User: A tyrosine, with its broad aromatic ring, stands out in this largely helical site on an ArnR1-like winged helix-turn-helix domain-containing protein from unclassified Methanothrix.

The target is MVSNRYTKKIYVHILDACSNGAGKTQIVYECNLNFRAFESHMDNLIRAGLIRVETVDCRSHYFTTDKGREVLSRLNALIEMLSL

The starting 94-residue minibinder is RRRRRRRRESRREIIRTIRYYFRRFLRDGGDLDARFKTAEEMAKFVKKHKDKFSEEEIEEIADEAADTESGDDDDPVLLILLFYVILAIVFDDD

In silico complex, binder last:
């Protein structure tokens, strides 16, 4: 239960981390993920159209898309509204 | 047994309202504005009544609503993801 809830909030953290582009290692450290969880979460976000991946020099870079930025902004607004 | 007017919502009515919001959220084929407006109303309502239900009970209501709504060209992964993030936000006490 609690771990599942924290896992779903992690998507907010990933979208934020990738706002200006982020590599796999950076995301794993910033979001306290293991590499298997990283693959699963990124697959979900990519399939939803919220993250895109670019491979440069054999390294993957993950970027929050325009759709992802709008989703992130609205989720942050919802969090603030519910905190009141 | 008598029907009540102007009483606070019964547990059954609260469940019906939550189910209505989830179905509306899943059915909104409009832009993200429409979906997030529904999400805000749903989140406020669920938060108002969260002391009457466990998170698991709310998830069961949402799962039932999702089963009766087929996915469309909107990504069902996105909808499921947003739903669980909203629940986590509503039931996050720290």
């Amino acid at each position: 239960m609690v771990s599942n809830r924290y896992t779903k909030k992690i998507y907010v953290h990933i979208l934020d981390a990738c706002s200006n582009g982020a590599g796999k290692t950076q995301i794993v450290y910033e979001c306290n993920l293991n590499f298997r969880a990283f693959e699963s979460h990124m697959d979900n976000l990519i399939r939803a159209g919220l993250i895109r991946v670019e491979t440069v020099d054999c390294r993957s870079h993950y970027f929050t898309t325009d759709k992802g930025r709008e989703v992130l902004s609205r989720l942050n607004a919802l969090i603030e509204m519910l905190s009141l | 047994r008598r029907r009540r007017r102007r009483r606070r919502e019964s547990r059954r009515e609260i469940i019906r309202t939550i189910r209505y919001y989830f179905r509306r959220f899943l059915r909104d084929g409009g832009d993200l504005d429409a979906r997030f407006k529904t999400a805000e109303e749903m989140a406020k309502f669920v938060k108002k009544h969260k002391d009457k239900f466990s998170e698991e009970e709310i998830e069961e209501i949402a799962d039932e609503a999702a089963d009766t709504e087929s996915g469309d060209d909107d990504d069902p992964v996105l909808l499921i993801l947003l739903f669980y993030v909203i629940l986590a936000i509503v039931f996050d006490d720290d």

Substitutions are always in the binder, and each mutant is compared with the template, the best design so far. What are the comparisons based on?

Expert: All structures and binding outcomes here are computed estimates, and none has been measured.

User: In the binder's fourth helix, Leu81 rests on target Tyr11 and Tyr84 on target Lys8. Is L81I+Y84K predicted to be neutral?

Expert: No, beneficial, and it becomes the template. Ile81 reaches target Tyr11, Asn44 and Leu45, while Lys84 lies against Tyr11. Fuller packing around that ring may explain the gain, though neither substitution is isolated.

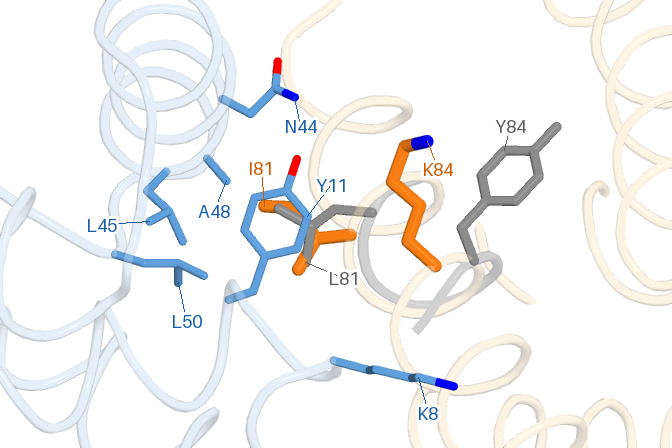
L81I+Y84K near target Tyr11, Asn44 and Leu45, with old side chains gray, new ones orange and target residues blue. These views use one predicted model apiece and draw its polar contacts as dashes; the text counts only contacts that most of the models share.

User: Leu32, in the second helix, meets target Glu70 and Arg74, Ile81 sits by target Tyr11, and Asp94 has no stable partner. Should I prioritize L32F+I81K+D94N?

Expert: No, predicted binding falls sharply. No reliable complex emerges, possibly because Lys81 brings charge into a largely nonpolar patch.

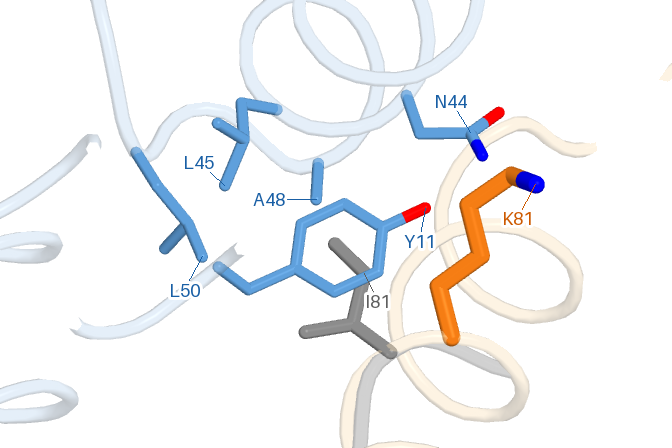
I81K overlaid on the template's pose, near target Tyr11 and Leu45.

User: Does D94A alone, at that free tail position, push affinity up or down?

Expert: Neither, the predictions suggest. Alanine also finds no lasting contact, so the template stays.

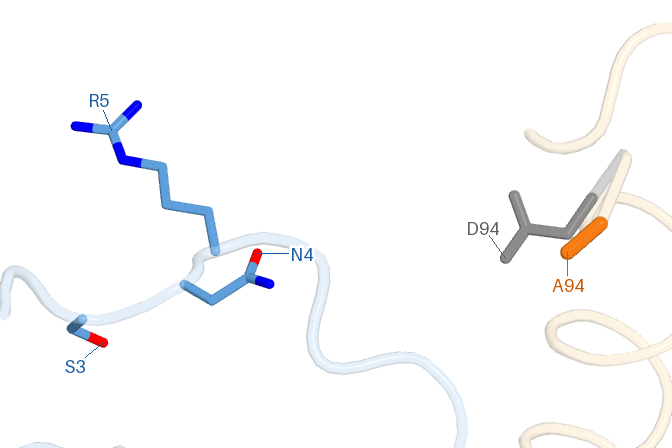
D94A near target Ser3, Asn4 and Arg5.

User: What is expected of L32N+D33T+L78I+D94I? Besides Leu32 and the tail, it alters Asp33, salt-bridged to target Arg74, and Leu78, which grazes target Ala48, Leu50 and Val71.

Expert: Probably much weaker binding, with no dependable placement. Losing both packing and charge pairing at Arg74 is a plausible cause.

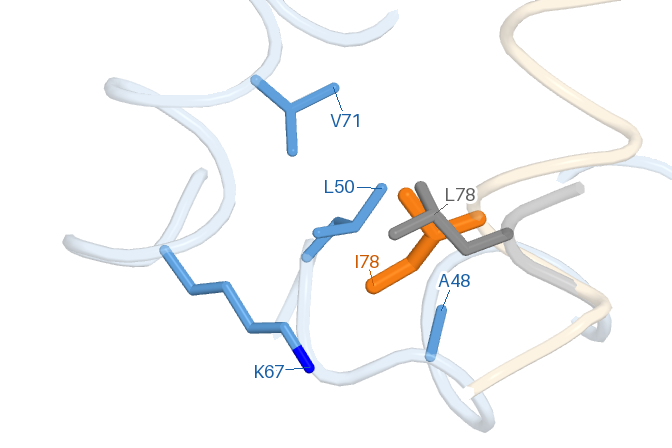
L78I near target Ala48, Leu50 and Val71.

User: Can D33G+L78M, at that same salt bridge and light contact, be regarded as beneficial?

Expert: No, it is predicted to be detrimental. Met78 settles against target Ala48, but Gly33 only brushes target Arg74, and Leu32 loses that arginine too. The missing salt bridge likely outweighs the gains, including a new one between binder Asp94 and target Lys8.

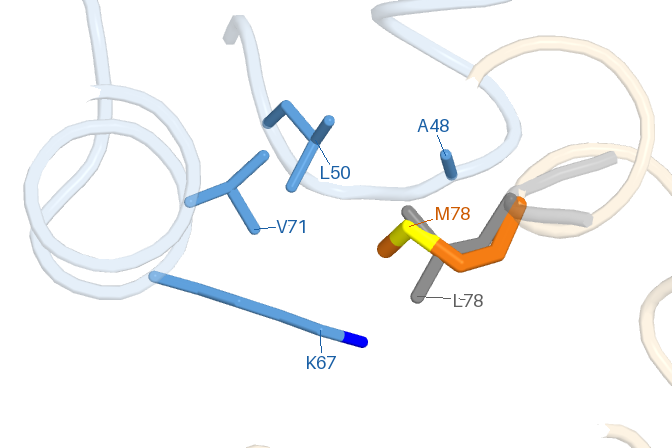
L78M near target Ala48, Leu50 and Val71.

User: Phe36 covers target Val71, Arg74 and Leu75, and Val77 meets target Asn44, Arg47 and Ala48. Ile81 adjoins target Tyr11, and Leu82 skims target Leu75. Is F36Y+V77T+I81A+L82I neutral?

Expert: No, it is modelled as strongly detrimental, and the binder's position becomes uncertain. Added hydroxyls and a smaller residue 81 may together undermine the nonpolar interface.

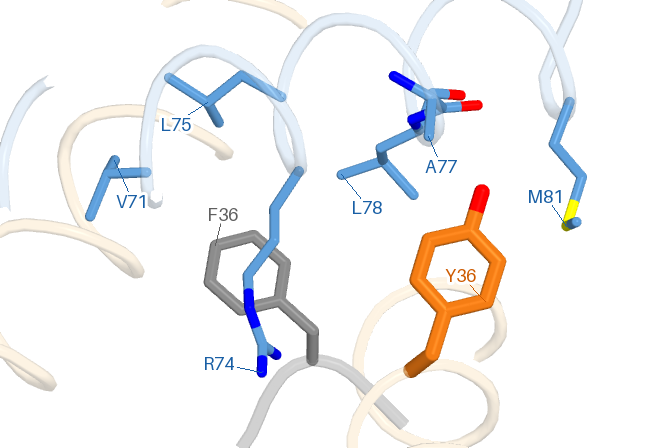
F36Y near target Val71, Arg74 and Leu75.

User: Should I prioritize L82V, trimming that leucine at the edge of target Leu75?

Expert: Yes, predicted binding rises, making this the template. Val82 holds no persistent target contact, so the contacts don't explain the gain.

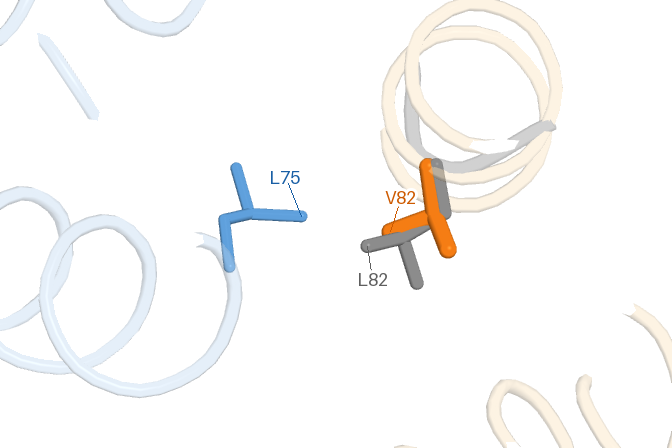
L82V near target Leu75.

User: Phe91, ending the fourth helix, just brushes target Lys8. Which way does F91V move affinity?

Expert: Down, by prediction, so Phe91 stays. Valine loses that touch, though so faint a contact is a thin explanation.

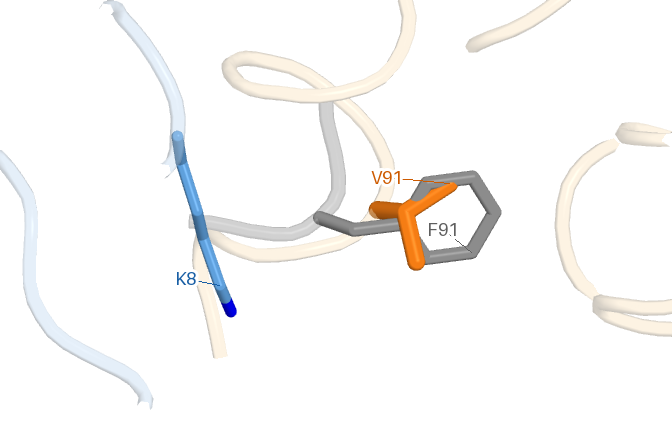
F91V near target Lys8.

User: Lys44 leans on target Met81, while Arg1, Asp28 and Ile80 have no regular target partners. What is the expected outcome of R1S+D28P+K44L+I80K?

Expert: Probably improved binding, and all four carry forward. Leu44 keeps the Met81 contact, Lys80 grazes target Asn44, and the other two remain unengaged. Leucine may suit methionine's greasy side chain better, but the credit can't be divided.

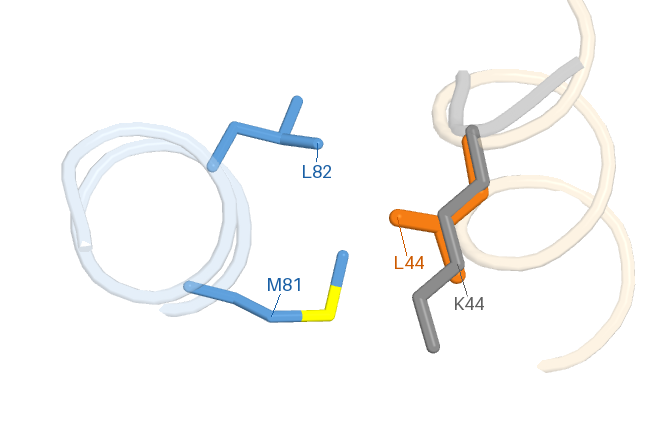
K44L near target Met81 and Leu82.

User: Val77 lies against target Asn44, Arg47 and Ala48. Can V77N be called beneficial?

Expert: No, it is computed to be inconsequential, so valine stays. Asn77 hydrogen-bonds to Asn44 and keeps the other two contacts. Binder Asp75 gains a salt bridge to target Lys67, while binder Glu40 loses target Leu78, so the changes may cancel.

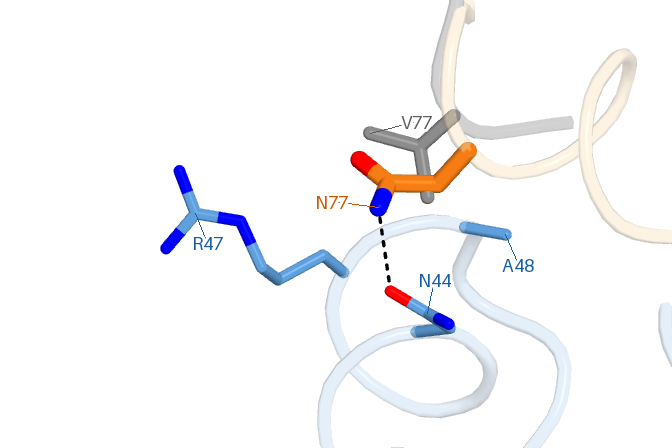
V77N near target Asn44, Arg47 and Ala48.

User: Asp74 lightly touches target Arg47. Is D74A neutral?

Expert: Yes, predicted neutral, leaving the template unchanged. Ala74 rests on target Ala48 instead, which suggests the acid contributes little.

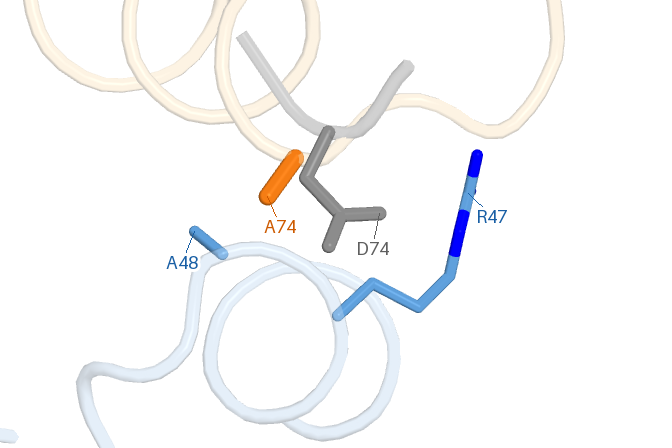
D74A near target Arg47 and Ala48.

User: Should I prioritize F36I+L44R+V85I+L87Q? Phe36 and Val85 share target Leu75, Val85 also meets target Val12, Leu44 contacts target Met81, and Leu87 has no firm partner.

Expert: No, expected binding drops steeply, and no trustworthy arrangement appears. Removing the ring at 36 or crowding position 85 could be responsible.

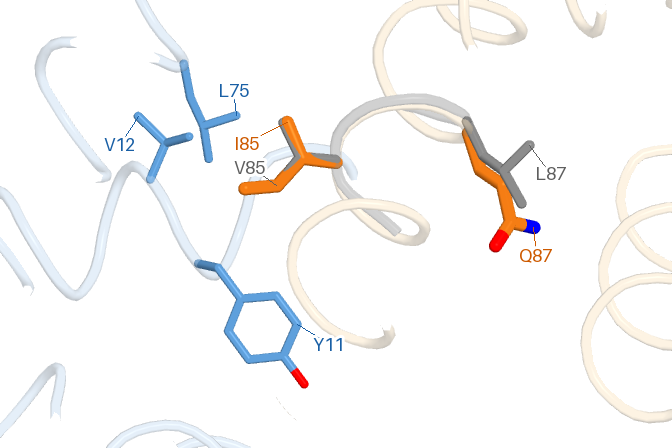
V85I+L87Q near target Tyr11, Val12 and Leu75.

User: What is your view of F36Y+E55P+D92Q+D93Y? Phe36 spans target Val71, Arg74 and Leu75, Asp92 touches target Arg5, and Glu55 and Asp93 lack stable contacts.

Expert: Predicted affinity goes far down. Tyr36 meets target Arg74 and Ala77, abandoning Val71 and Leu75, and Gln92 shifts to target Lys8. The hydroxyl may pull the ring off its nonpolar seat, although Pro55 could also disturb the binder's third helix.

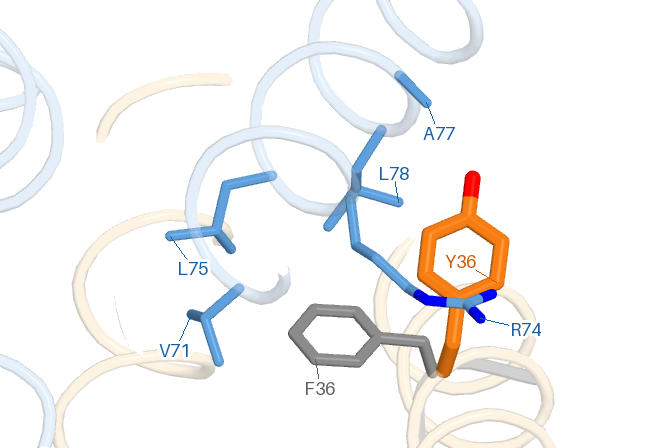
F36Y near target Val71, Arg74, Leu75 and Ala77.

User: Asp33 pairs with target Arg74, Ala39 skims target Leu78, Lys47 hydrogen-bonds to the backbone of target Leu82, and Phe91 now has no consistent contact. What is expected of D33N+A39L+K47E+F91H?

Expert: Probably greatly diminished binding. Asn33 hydrogen-bonds to Arg74 without the charge pairing, Glu47 touches Leu82 without the backbone bond, and Leu39 and His91 engage nothing steadily. Weakening both polar anchors is the likely cost.

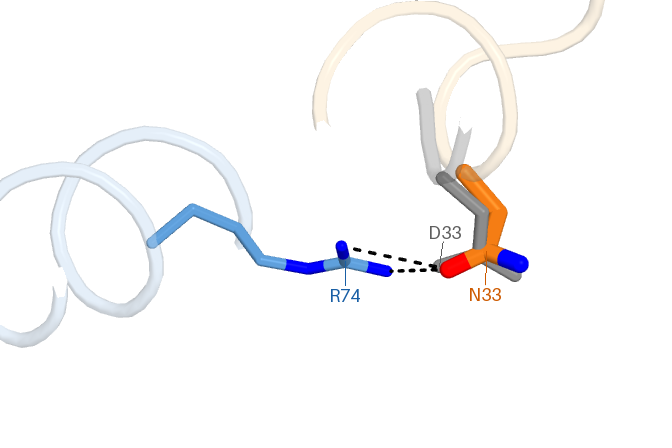
D33N near target Arg74.

User: Ile81 nestles among target Tyr11, Asn44 and Leu45, while Asp93 is free. Is I81A+D93E beneficial?

Expert: No, the prediction is strongly detrimental. Ala81 keeps only Tyr11, and Glu93 just reaches target Lys8. Binder Phe36, Glu40 and Val77 also lose contacts, suggesting that bulk at 81 helps seat both helices.

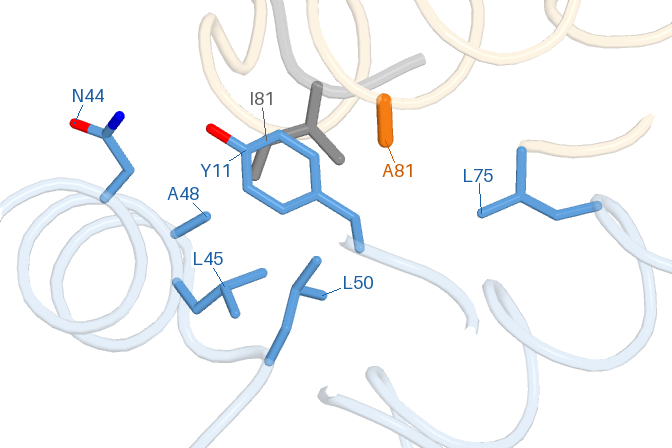
I81A near target Tyr11, Asn44 and Leu45.

User: Asp74 brushes target Arg47, Val85 meets target Val12 and Leu75, and Ile89 meets target Leu78, Ile79 and Leu82. Is D74A+V85T+I89T neutral?

Expert: No, it is predicted to be beneficial and becomes the template. Thr85 contacts target Leu75 and Ile79, Thr89 contacts target Lys9, Ile79 and Leu82, and binder Val90 gains that Leu82 too. Ala74 is unengaged and neutral alone, so the threonines probably matter more, perhaps letting the helix settle with their compact branched shape.

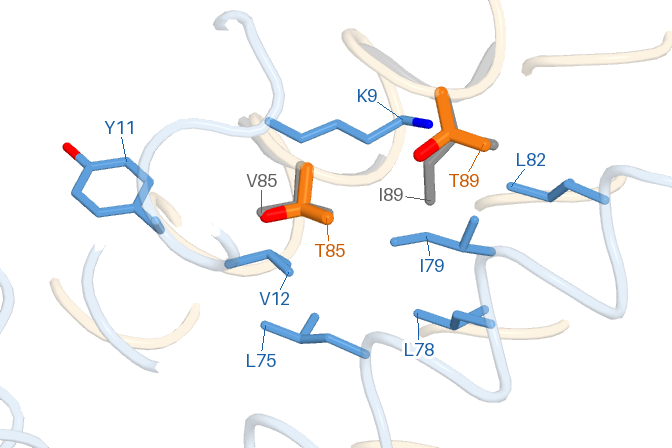
V85T+I89T near target Lys9, Leu75, Ile79 and Leu82.

User: Phe36 sits over target Val71, Arg74 and Leu75, while Ala43 and Lys47 both hold target Leu82. Should I prioritize F36I+A43P+K47Q?

Expert: No, predicted binding falls heavily, with no credible docking. Proline may kink the second helix, compounding the loss of the ring and the lysine.

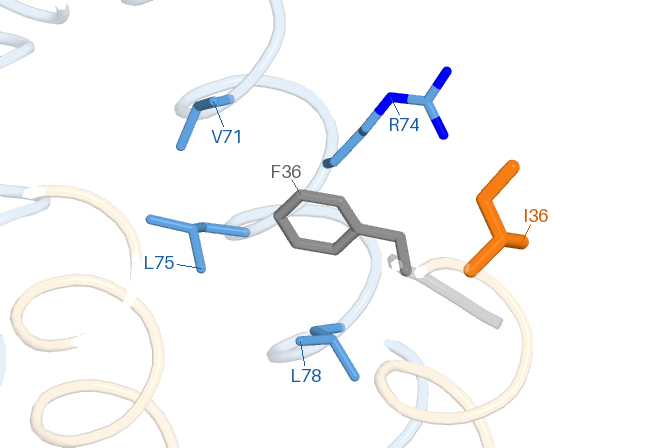
F36I overlaid on the template's pose, near target Val71, Arg74 and Leu75.

User: Which design is best overall?

Expert: The one carrying R1S+D28P+K44L+D74A+I80K+L81I+L82V+Y84K+V85T+I89T, which has a confident modelled interface and is predicted to bind far better than the start.

Its sequence is SRRRRRRRESRREIIRTIRYYFRRFLRPGGDLDARFKTAEEMALFVKKHKDKFSEEEIEEIADEAADTESGDDADPVLLKIVFKTILATVFDDD

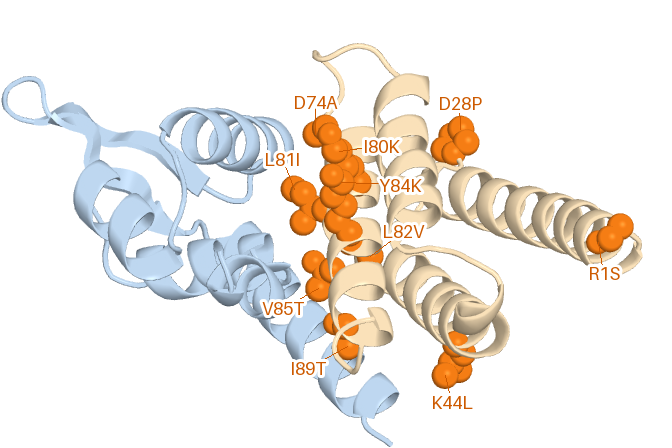
The final complex, with the target pale blue, the binder pale orange and side chains differing from the start as orange spheres.

User: What does this target want from a binder?

Expert: The predictions favor two helices covering a mostly nonpolar surface. On the binder's second helix, that means Phe36 over target Val71, Arg74 and Leu75, with Leu32 alongside and an acid at 33 for Arg74. Ala43 and Leu44 cover target Leu82 and Met81, and Lys47 bonds to that leucine's backbone.

On the fourth helix, they favor a branched hydrophobe, Ile81, against target Tyr11, Asn44 and Leu45, with Lys84 beside the ring and compact threonines at 85 and 89 near target Ile79. Binder position 77 accepts valine or asparagine, and alanine is tolerated at 74 and 94. Valine is preferred to leucine at 82, and phenylalanine to valine at 91, for unclear reasons.

They argue against shrinking or charging position 81, replacing Phe36 or Lys47, removing the acid at 33, and putting proline inside a helix, though each warning rests on mutants with several substitutions.